# Mutating a nanobody against the FRK SH3 domain

The target was the SH3 domain of human tyrosine-protein kinase FRK.

Target sequence: RHGHYFVALFDYQARTAEDLSFRAGDKLQVLDTLHEGWWFARHLEKRRDGSSQQLQGYIPSNYVAEDRS

Starting nanobody, numbered sequentially along the chain: DVQLVESGGGLVQPGGSLRLSCAASGFTSDRVALGWFRQAPGKEREFIGAIYVKYDSTFYAISEKGRFTISRDNSKNTLYLQMNSLRPEDTAVYYCAKTSRRRIELPDRYDYWGQGTLVTVSS

All structures and binding effects here were predicted rather than measured, so experiments might show something different.

## 1. Positions 31, 55, 59 and 103

The first nanobody mutant combined Arg31→His, Tyr55→Ile, Phe59→Tyr and Arg103→Asn. Arg31 in CDR1 had formed a salt bridge with target Asp32. In CDR2, Tyr55 had rested against target Leu31, Asp32 and Phe40, and Phe59 against target Ala17, Glu18, Phe40, Gln54, Gln56 and Gly57. Arg103 in CDR3 had touched target Thr16 and made a backbone hydrogen bond to Glu18.

The modelled interface deteriorated relative to the start. No reliable binding pose emerged, so no single mutation could be blamed.

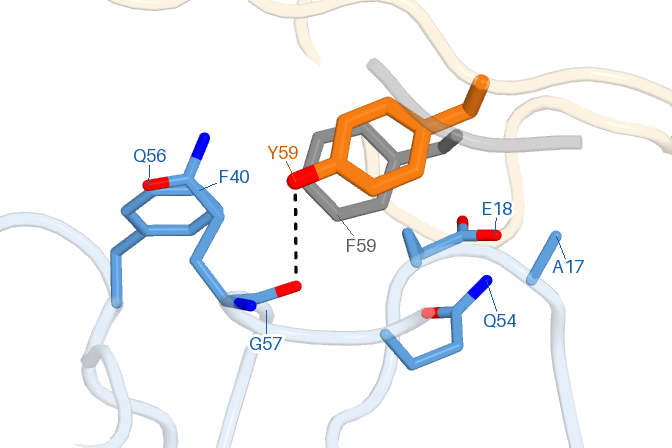
Phe59→Tyr near target Glu18, Phe40 and Gln56, with the old side chain gray, the new one orange and target residues blue. Here and below, any dashes link polar atoms that lie close in one sampled model; the text follows the consensus of the predictions, so the two can differ.

## 2. Positions 57, 105 and 108

Next came Ser57→Ala in CDR2, with Glu105→Asp and Asp108→Glu in CDR3. Ser57 had hydrogen-bonded to target Gln56, Glu105 had sat near the like-charged target Glu18, and Asp108 had made no lasting contact.

The modelled interface improved slightly, making this the best design so far. Ala57 lay against target Gln56, while Asp105 only grazed target Thr16. The shorter acid may have eased repulsion, although its effect was not isolated.

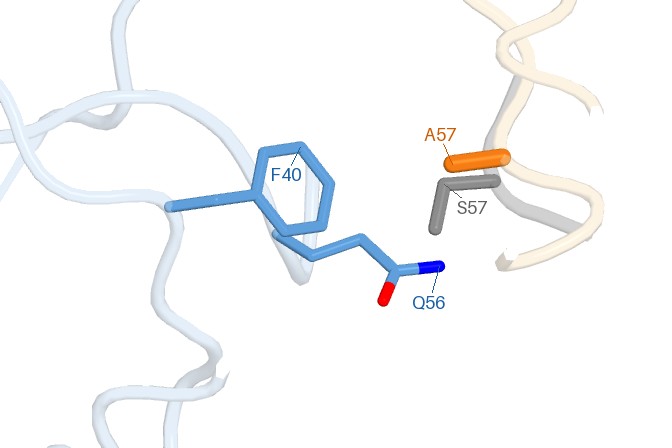
Ser57→Ala beside target Phe40 and Gln56.

## 3. Positions 29, 57 and 105

Ser29→Asp, at a CDR1 site without steady contacts, accompanied the reversions Ala57→Ser and Asp105→Glu, beside target Gln56 and Thr16 respectively.

The modelled interface probably deteriorated, and the mutant was dropped. Ser57 regained its hydrogen bond and touched target Phe40, but Glu105 again approached target Glu18, perhaps offsetting those gains.

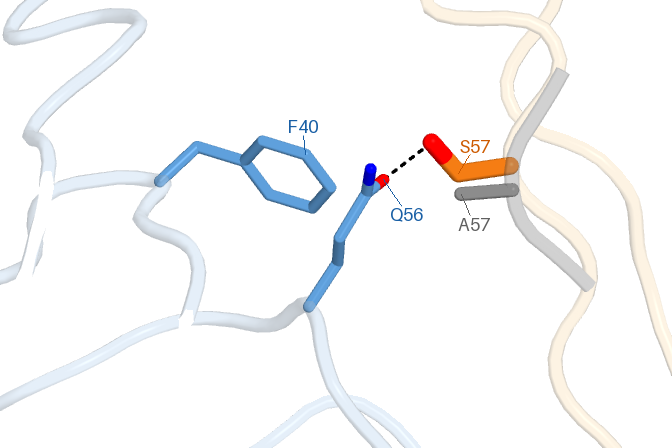
Ala57→Ser beside target Phe40 and Gln56.

## 4. Positions 55, 102 and 103

This mutant carried Tyr55→Trp, Arg102→Val and Arg103→Asp. Arg102 in CDR3 had formed salt bridges with target Glu18 and Asp19 while lying against His35, Trp38 and Tyr58. Tyr55 had hydrogen-bonded to the backbone of target Leu31, and Arg103 had contacted target Thr16 and Glu18.

A large deterioration of the modelled interface followed, with no dependable pose. Removing positive charges and adding an acid plausibly suited this acidic target loop poorly.

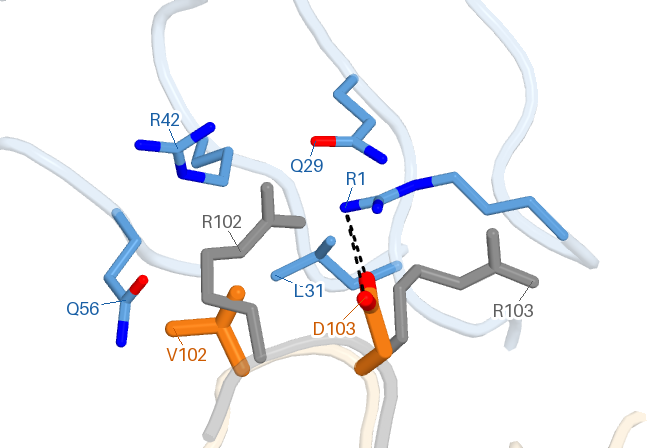
Arg102→Val and Arg103→Asp, with the old binder laid onto the new pose, near target Gln29, Leu31 and Arg42.

## 5. Positions 52, 101 and 103

Tyr52→Ala removed a CDR2 ring that had touched target Phe40. In CDR3, Arg101→Lys changed a residue without steady contacts, and Arg103→Gly removed the side chain beside target Thr16.

The modelled interface deteriorated sharply, and the nanobody could not be placed with confidence. Alanine may have been too small to cover target Phe40, though the other mutations could have contributed.

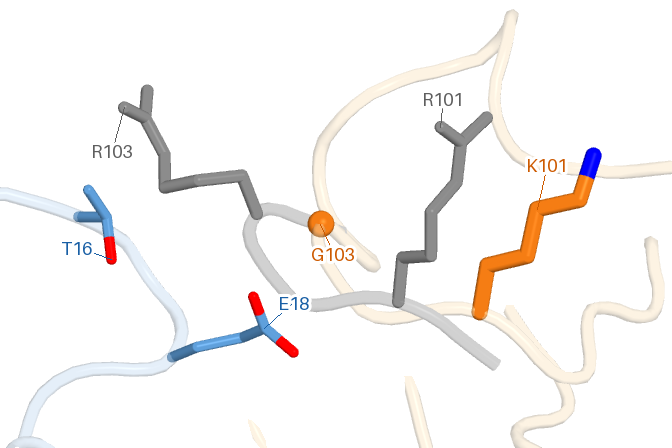
Arg103→Gly and Arg101→Lys with target Thr16 and Glu18.

## 6. Positions 52, 55, 100 and 102

Tyr52→Ile and Tyr55→Leu replaced rings adjoining target Phe40. In CDR3, Ser100→Asp altered a residue that had brushed target His35, and Arg102→Met removed the charge paired with target Glu18 and Asp19.

Together they made the modelled interface deteriorate, leaving the pose uncertain. Lost aromatic packing and a more negative CDR3 were both possible causes.

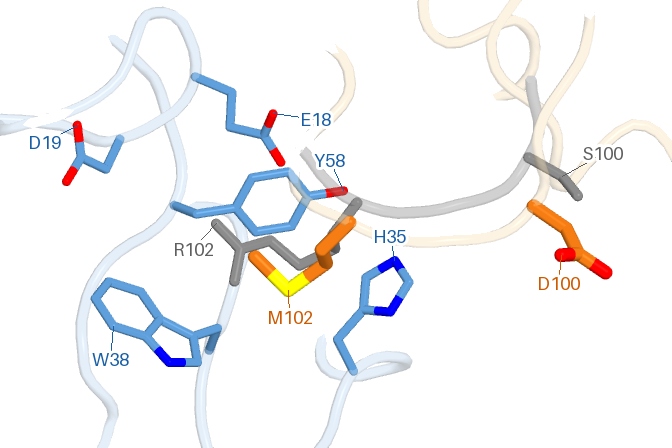
Arg102→Met and Ser100→Asp with target Glu18, Asp19, His35 and Trp38.

## 7. Positions 31, 105, 106 and 107

Arg31→Asn was combined with Asp105→Glu, Leu106→Ser and Pro107→Ala in CDR3. Arg31 had paired with target Asp32 and Asp105 had grazed target Thr16, whereas Leu106 and Pro107 had no regular partners.

The modelled interface deteriorated, and no trustworthy pose was found. Residues outside an interface can still shape a loop, so losing the rigid proline may have mattered.

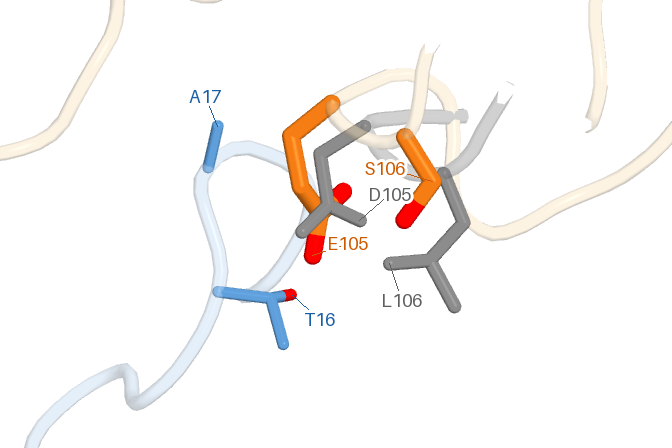
Asp105→Glu and Leu106→Ser with target Thr16 and Ala17.

## 8. Positions 31, 100 and 105

Arg31→His replaced the salt-bridge partner of target Asp32, while Ser100→Arg and Asp105→Thr changed residues that had lightly touched target His35 and Thr16, respectively.

Deterioration of the modelled interface left mutant 2 as the best design so far. Without a reliable pose, contacts could not explain the result.

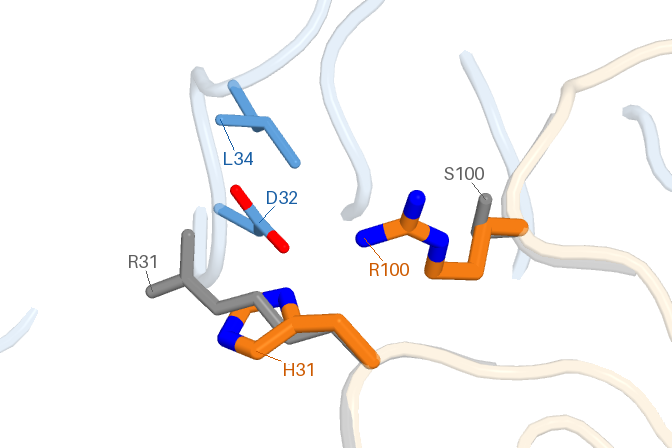
Arg31→His and Ser100→Arg with target Asp32 and Leu34.

## 9. Positions 57, 104 and 105

The mutations were Ala57→Thr, Ile104→Ala and Asp105→Glu. Ile104 in CDR3 had held target Glu18 through packing and a backbone hydrogen bond. Ala57 had touched target Gln56, and Asp105 had skimmed target Thr16.

The modelled interface deteriorated despite new hydrogen bonds from Thr57 to target Gln56 and from Tyr52 to target Tyr58. Ala104 kept the backbone bond but lost the packing, Glu105 neared target Glu18, and Phe59 left target Phe40 and Gly57. Poorer packing and repulsion may have outweighed the added bonds.

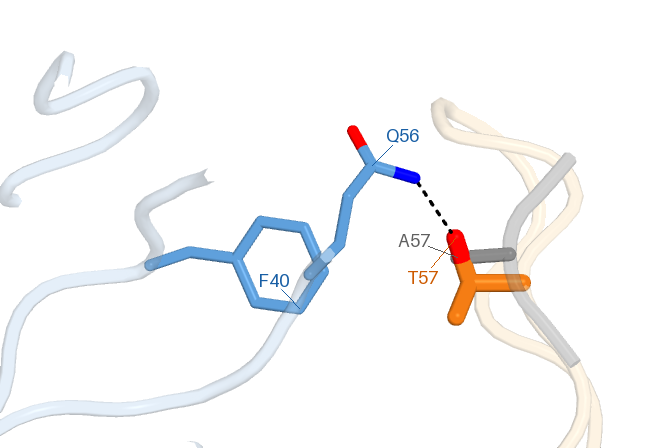
Ala57→Thr beside target Phe40 and Gln56.

## 10. Positions 57, 103 and 104

Here Ala57→Thr, beside target Gln56, came with Arg103→Gly and Ile104→Ala, which trimmed side chains that had rested on target Thr16 and Glu18.

This combination also made the modelled interface deteriorate, with no settled pose. Shrinking neighbouring residues may have left CDR3 too flexible, with little surface to offer.

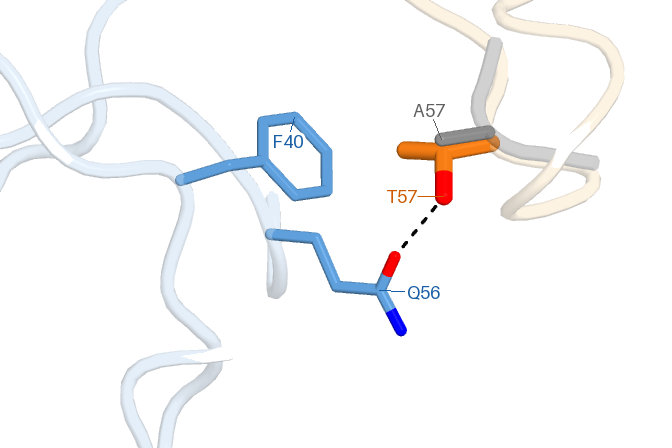
Ala57→Thr with target Phe40 and Gln56.

## 11. Positions 31, 101 and 105

Arg31→Asn, Arg101→Lys and Asp105→Glu were made together. Arg31 had bridged to target Asp32, Arg101 had lacked a steady partner, and Asp105 had just reached target Thr16.

The modelled interface was essentially unchanged, and the mutant was not kept. Asn31 brushed target Leu34, Glu105 sat near target Glu18, and Arg102 lost its salt bridges and its contact with target Tyr58. The contacts did not explain why these losses cost so little.

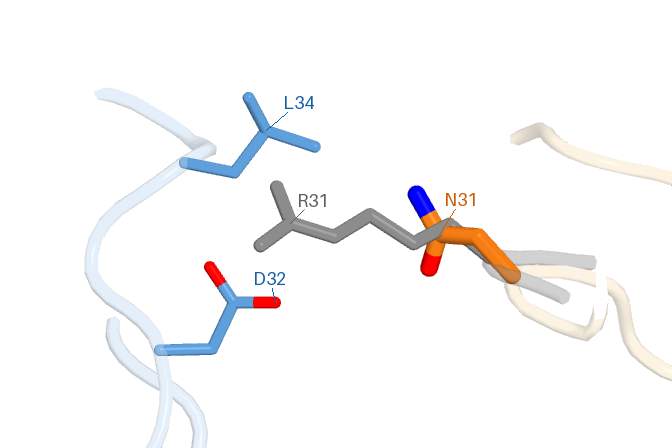
Arg31→Asn near target Asp32 and Leu34.

## 12. Position 52

Tyr52→Leu alone exchanged the ring against target Phe40 for a branched aliphatic side chain.

The modelled interface held about level, so mutant 2 remained the best design so far. Leu52 still met target Phe40, while Arg31, framework Phe47 and Arg102 gained packing against target Leu34, Ala17 and Glu18, respectively. Position 52 apparently did not require an aromatic ring.

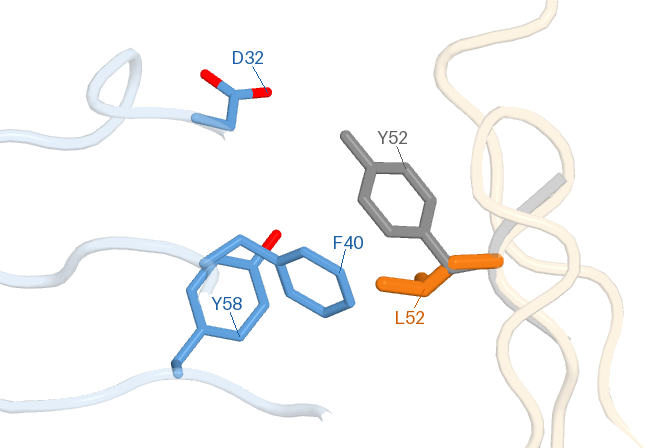
Tyr52→Leu with target Asp32, Phe40 and Tyr58.

## 13. Positions 52, 55 and 59

Tyr52→Met, Tyr55→Phe and Phe59→Lys altered the CDR2 rings around target Phe40. Tyr55 had also hydrogen-bonded to the backbone of target Leu31, and Phe59 had touched target Glu18, Gln54 and Gly57.

The modelled interface deteriorated, and no pose was convincing. Placing a charged lysine in a packed site was a plausible cause, as was losing the Tyr55 hydroxyl.

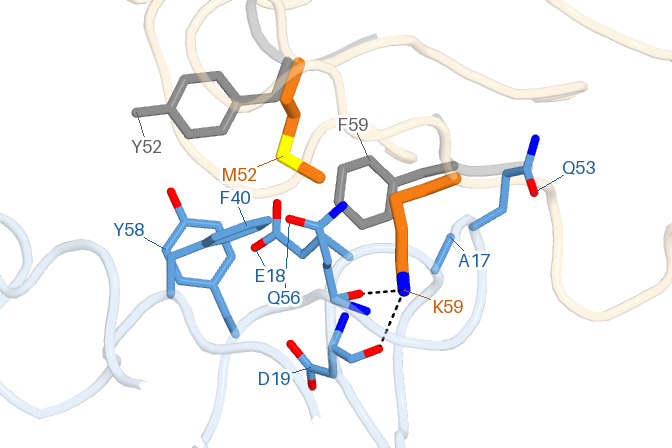
Phe59→Lys and Tyr52→Met with target Glu18, Phe40, Gln56 and Tyr58.

## 14. Positions 31, 33, 52 and 103

This mutant joined Arg31→Asn, Ala33→Ser, Tyr52→Leu and Arg103→Gly. Arg31 had paired with target Asp32, Tyr52 had met target Phe40, and Arg103 had contacted target Thr16 and Glu18. Ala33 in CDR1 had no lasting contact.

The modelled interface improved, and this became the best design so far. Leu52 reached target Glu18, Phe40 and Tyr58, and Gly103 preserved the backbone bond to target Glu18. Asn31 grazed target Leu34 and His35, Ser33 stayed out of steady contact, and binder Lys54 took over the salt bridge to target Asp32. Phe47 and Ile104 gained contact with target Ala17, although Tyr55 lost its packing against target Leu31, and Arg102 released target Glu18 and His35.

Smaller residues at 52 and 103 may have let the loops settle more closely. Since Leu52 alone had been neutral, the gain seemed to need at least one of the other mutations.

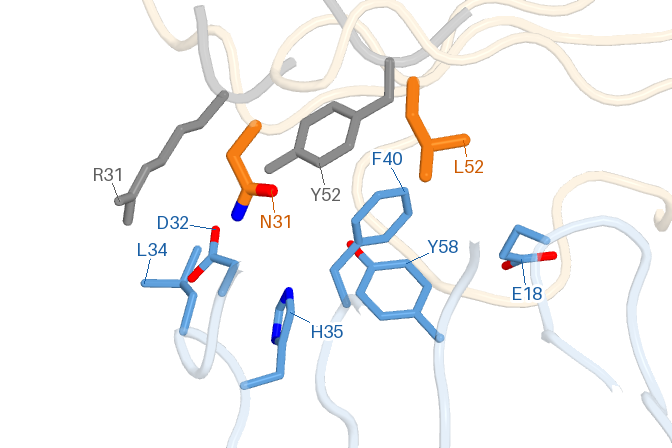
Tyr52→Leu and Arg31→Asn with target Glu18, Asp32, Leu34, Phe40 and Tyr58.

## 15. Position 59

Phe59→Tyr added a hydroxyl to the ring lying against target Ala17, Glu18, Phe40, Gln54, Gln56 and Gly57.

With this mutation alone the modelled interface improved, giving a new best design so far. Tyr59 kept the packing against target Ala17, Glu18 and Gln54 and hydrogen-bonded to the backbone of Gln56. That bond probably anchored the ring, a benefit that the different surrounding residues in mutant 1 may have hidden.

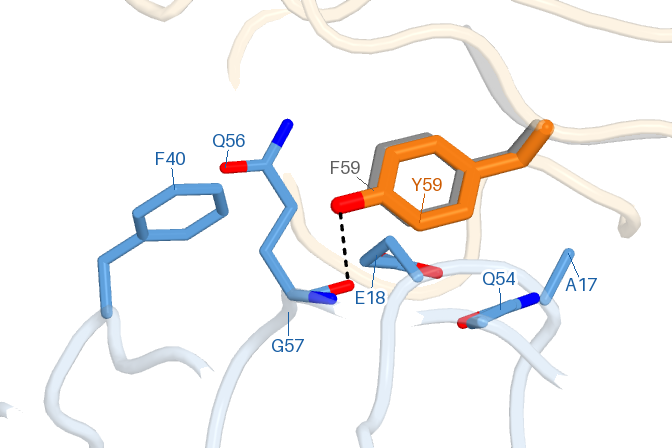
Phe59→Tyr with target Ala17, Glu18, Gln54 and Gln56.

## 16. Position 103

Gly103→Gln added a side chain where glycine had offered only a backbone hydrogen bond to target Glu18.

The modelled interface deteriorated. Gln103 kept that bond and touched target Thr16, but Leu52 lost target Glu18, Ile104 lost target Ala17, and Asp105 lost a hydrogen bond to that alanine's backbone. Despite some contacts gained elsewhere, the side chain seemed to disturb a close fit that glycine had allowed.

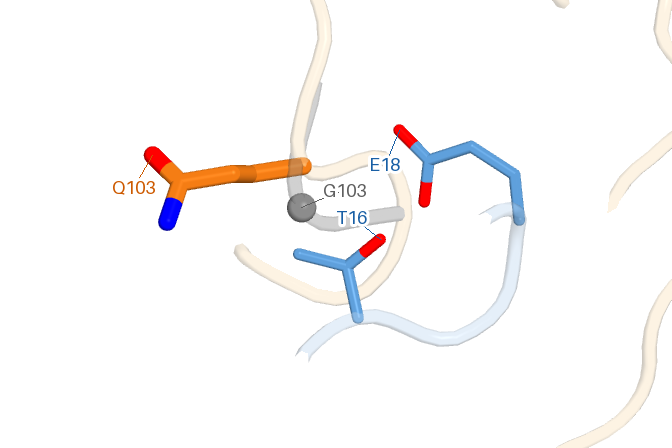
Gly103→Gln beside target Thr16 and Glu18.

## 17. Positions 52, 102 and 104

Leu52→Tyr accompanied Arg102→Asn and Ile104→Tyr. Leu52 had touched target Glu18, Phe40 and Tyr58, Arg102 had engaged target Asp19 and Trp38, and Ile104 had covered target Ala17 and Glu18.

The modelled interface deteriorated greatly, with no credible pose. Bulky rings may have crowded target Glu18, and asparagine could not replace a salt bridge.

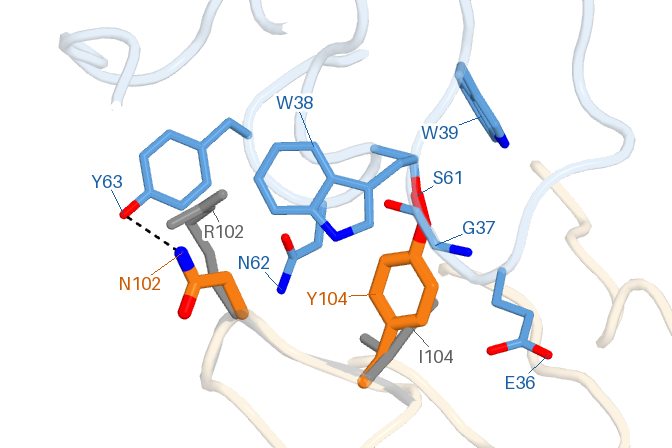
Ile104→Tyr and Arg102→Asn, with the old binder laid onto the new pose, near target Trp38, Trp39 and Tyr63.

## 18. Positions 54, 102 and 105

Lys54→Tyr in CDR2 and Arg102→Val removed the charges paired with target Asp32 and Asp19. Asp105→Ser changed a residue that had lain against target Thr16 and Ala17, bonding to the latter's backbone close to Glu18.

Severe deterioration of the modelled interface followed, and the pose was unresolved. Losing positive partners for the target's acids was a likely contributor.

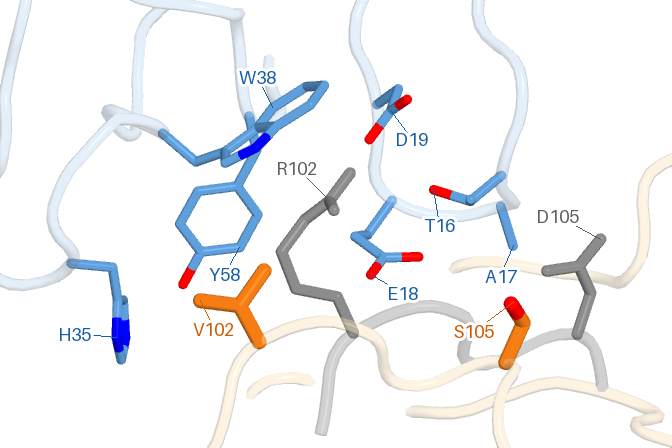
Arg102→Val and Asp105→Ser with target Thr16, Ala17, Asp19 and Trp38.

## 19. Positions 33, 59, 101 and 103

Arg101→Lys joined the reversions Ser33→Ala, Tyr59→Phe and Gly103→Arg. Tyr59 had bonded to the backbone of target Gln56 and Gly103 to target Glu18, while Ser33 and Arg101 had no steady partners.

The modelled interface deteriorated steeply. Phe59 packed broadly but lacked the hydrogen bond, and Arg103 regained target Thr16. Some packing returned elsewhere, but Phe47, Leu52 and Lys54 lost target Ala17, Glu18 and Asp32, respectively. Mutants 15 and 16 pointed to positions 59 and 103 as the likely causes.

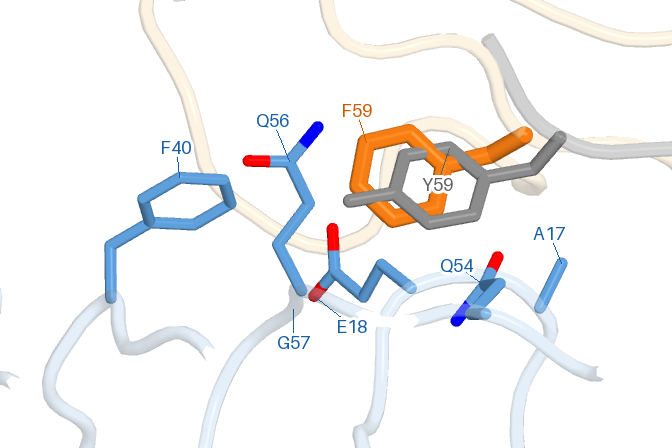
Tyr59→Phe with target Glu18, Phe40, Gln54 and Gln56.

## The overall best design

Mutant 15 was the best overall, carrying Ser57→Ala, Glu105→Asp and Asp108→Glu from mutant 2, Arg31→Asn, Ala33→Ser, Tyr52→Leu and Arg103→Gly from mutant 14, and its own Phe59→Tyr. Its modelled interface was greatly improved over the start and was predicted with moderate confidence.

Final sequence: DVQLVESGGGLVQPGGSLRLSCAASGFTSDNVSLGWFRQAPGKEREFIGAILVKYDATYYAISEKGRFTISRDNSKNTLYLQMNSLRPEDTAVYYCAKTSRRGIDLPERYDYWGQGTLVTVSS

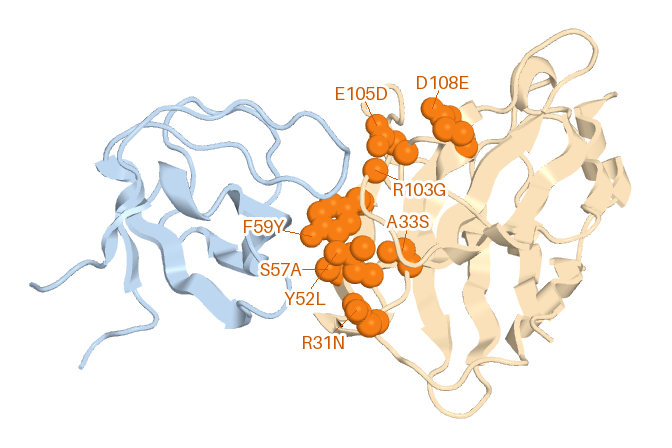
The final complex, with the target pale blue, the binder pale orange and side chains that differ from the start as orange spheres.

## What the predictions favored

In CDR2, the predictions favored tyrosine at 59, bonded to the backbone of target Gln56, and a substantial hydrophobic residue such as leucine at 52, against target Phe40 and Tyr58. Tyr55 also covered target Phe40 and hydrogen-bonded to target Asp32, which paired with binder Lys54. Framework Phe47 added packing against target Ala17.

In CDR3, they favored arginine at 102, facing target Asp19 and Trp38, and glycine at 103, at least in the final background. Isoleucine at 104 fitted against target Ala17 and Glu18. Aspartate at 105 bonded to the backbone of target Ala17, although it remained near the like charge of Glu18.

The predictions disfavored restoring phenylalanine at 59 or a long side chain at 103. Every mutant that replaced Tyr55, Arg102 or Ile104 also deteriorated, and none that restored glutamate at 105 improved, but those warnings were less certain because the mutations were never tested alone.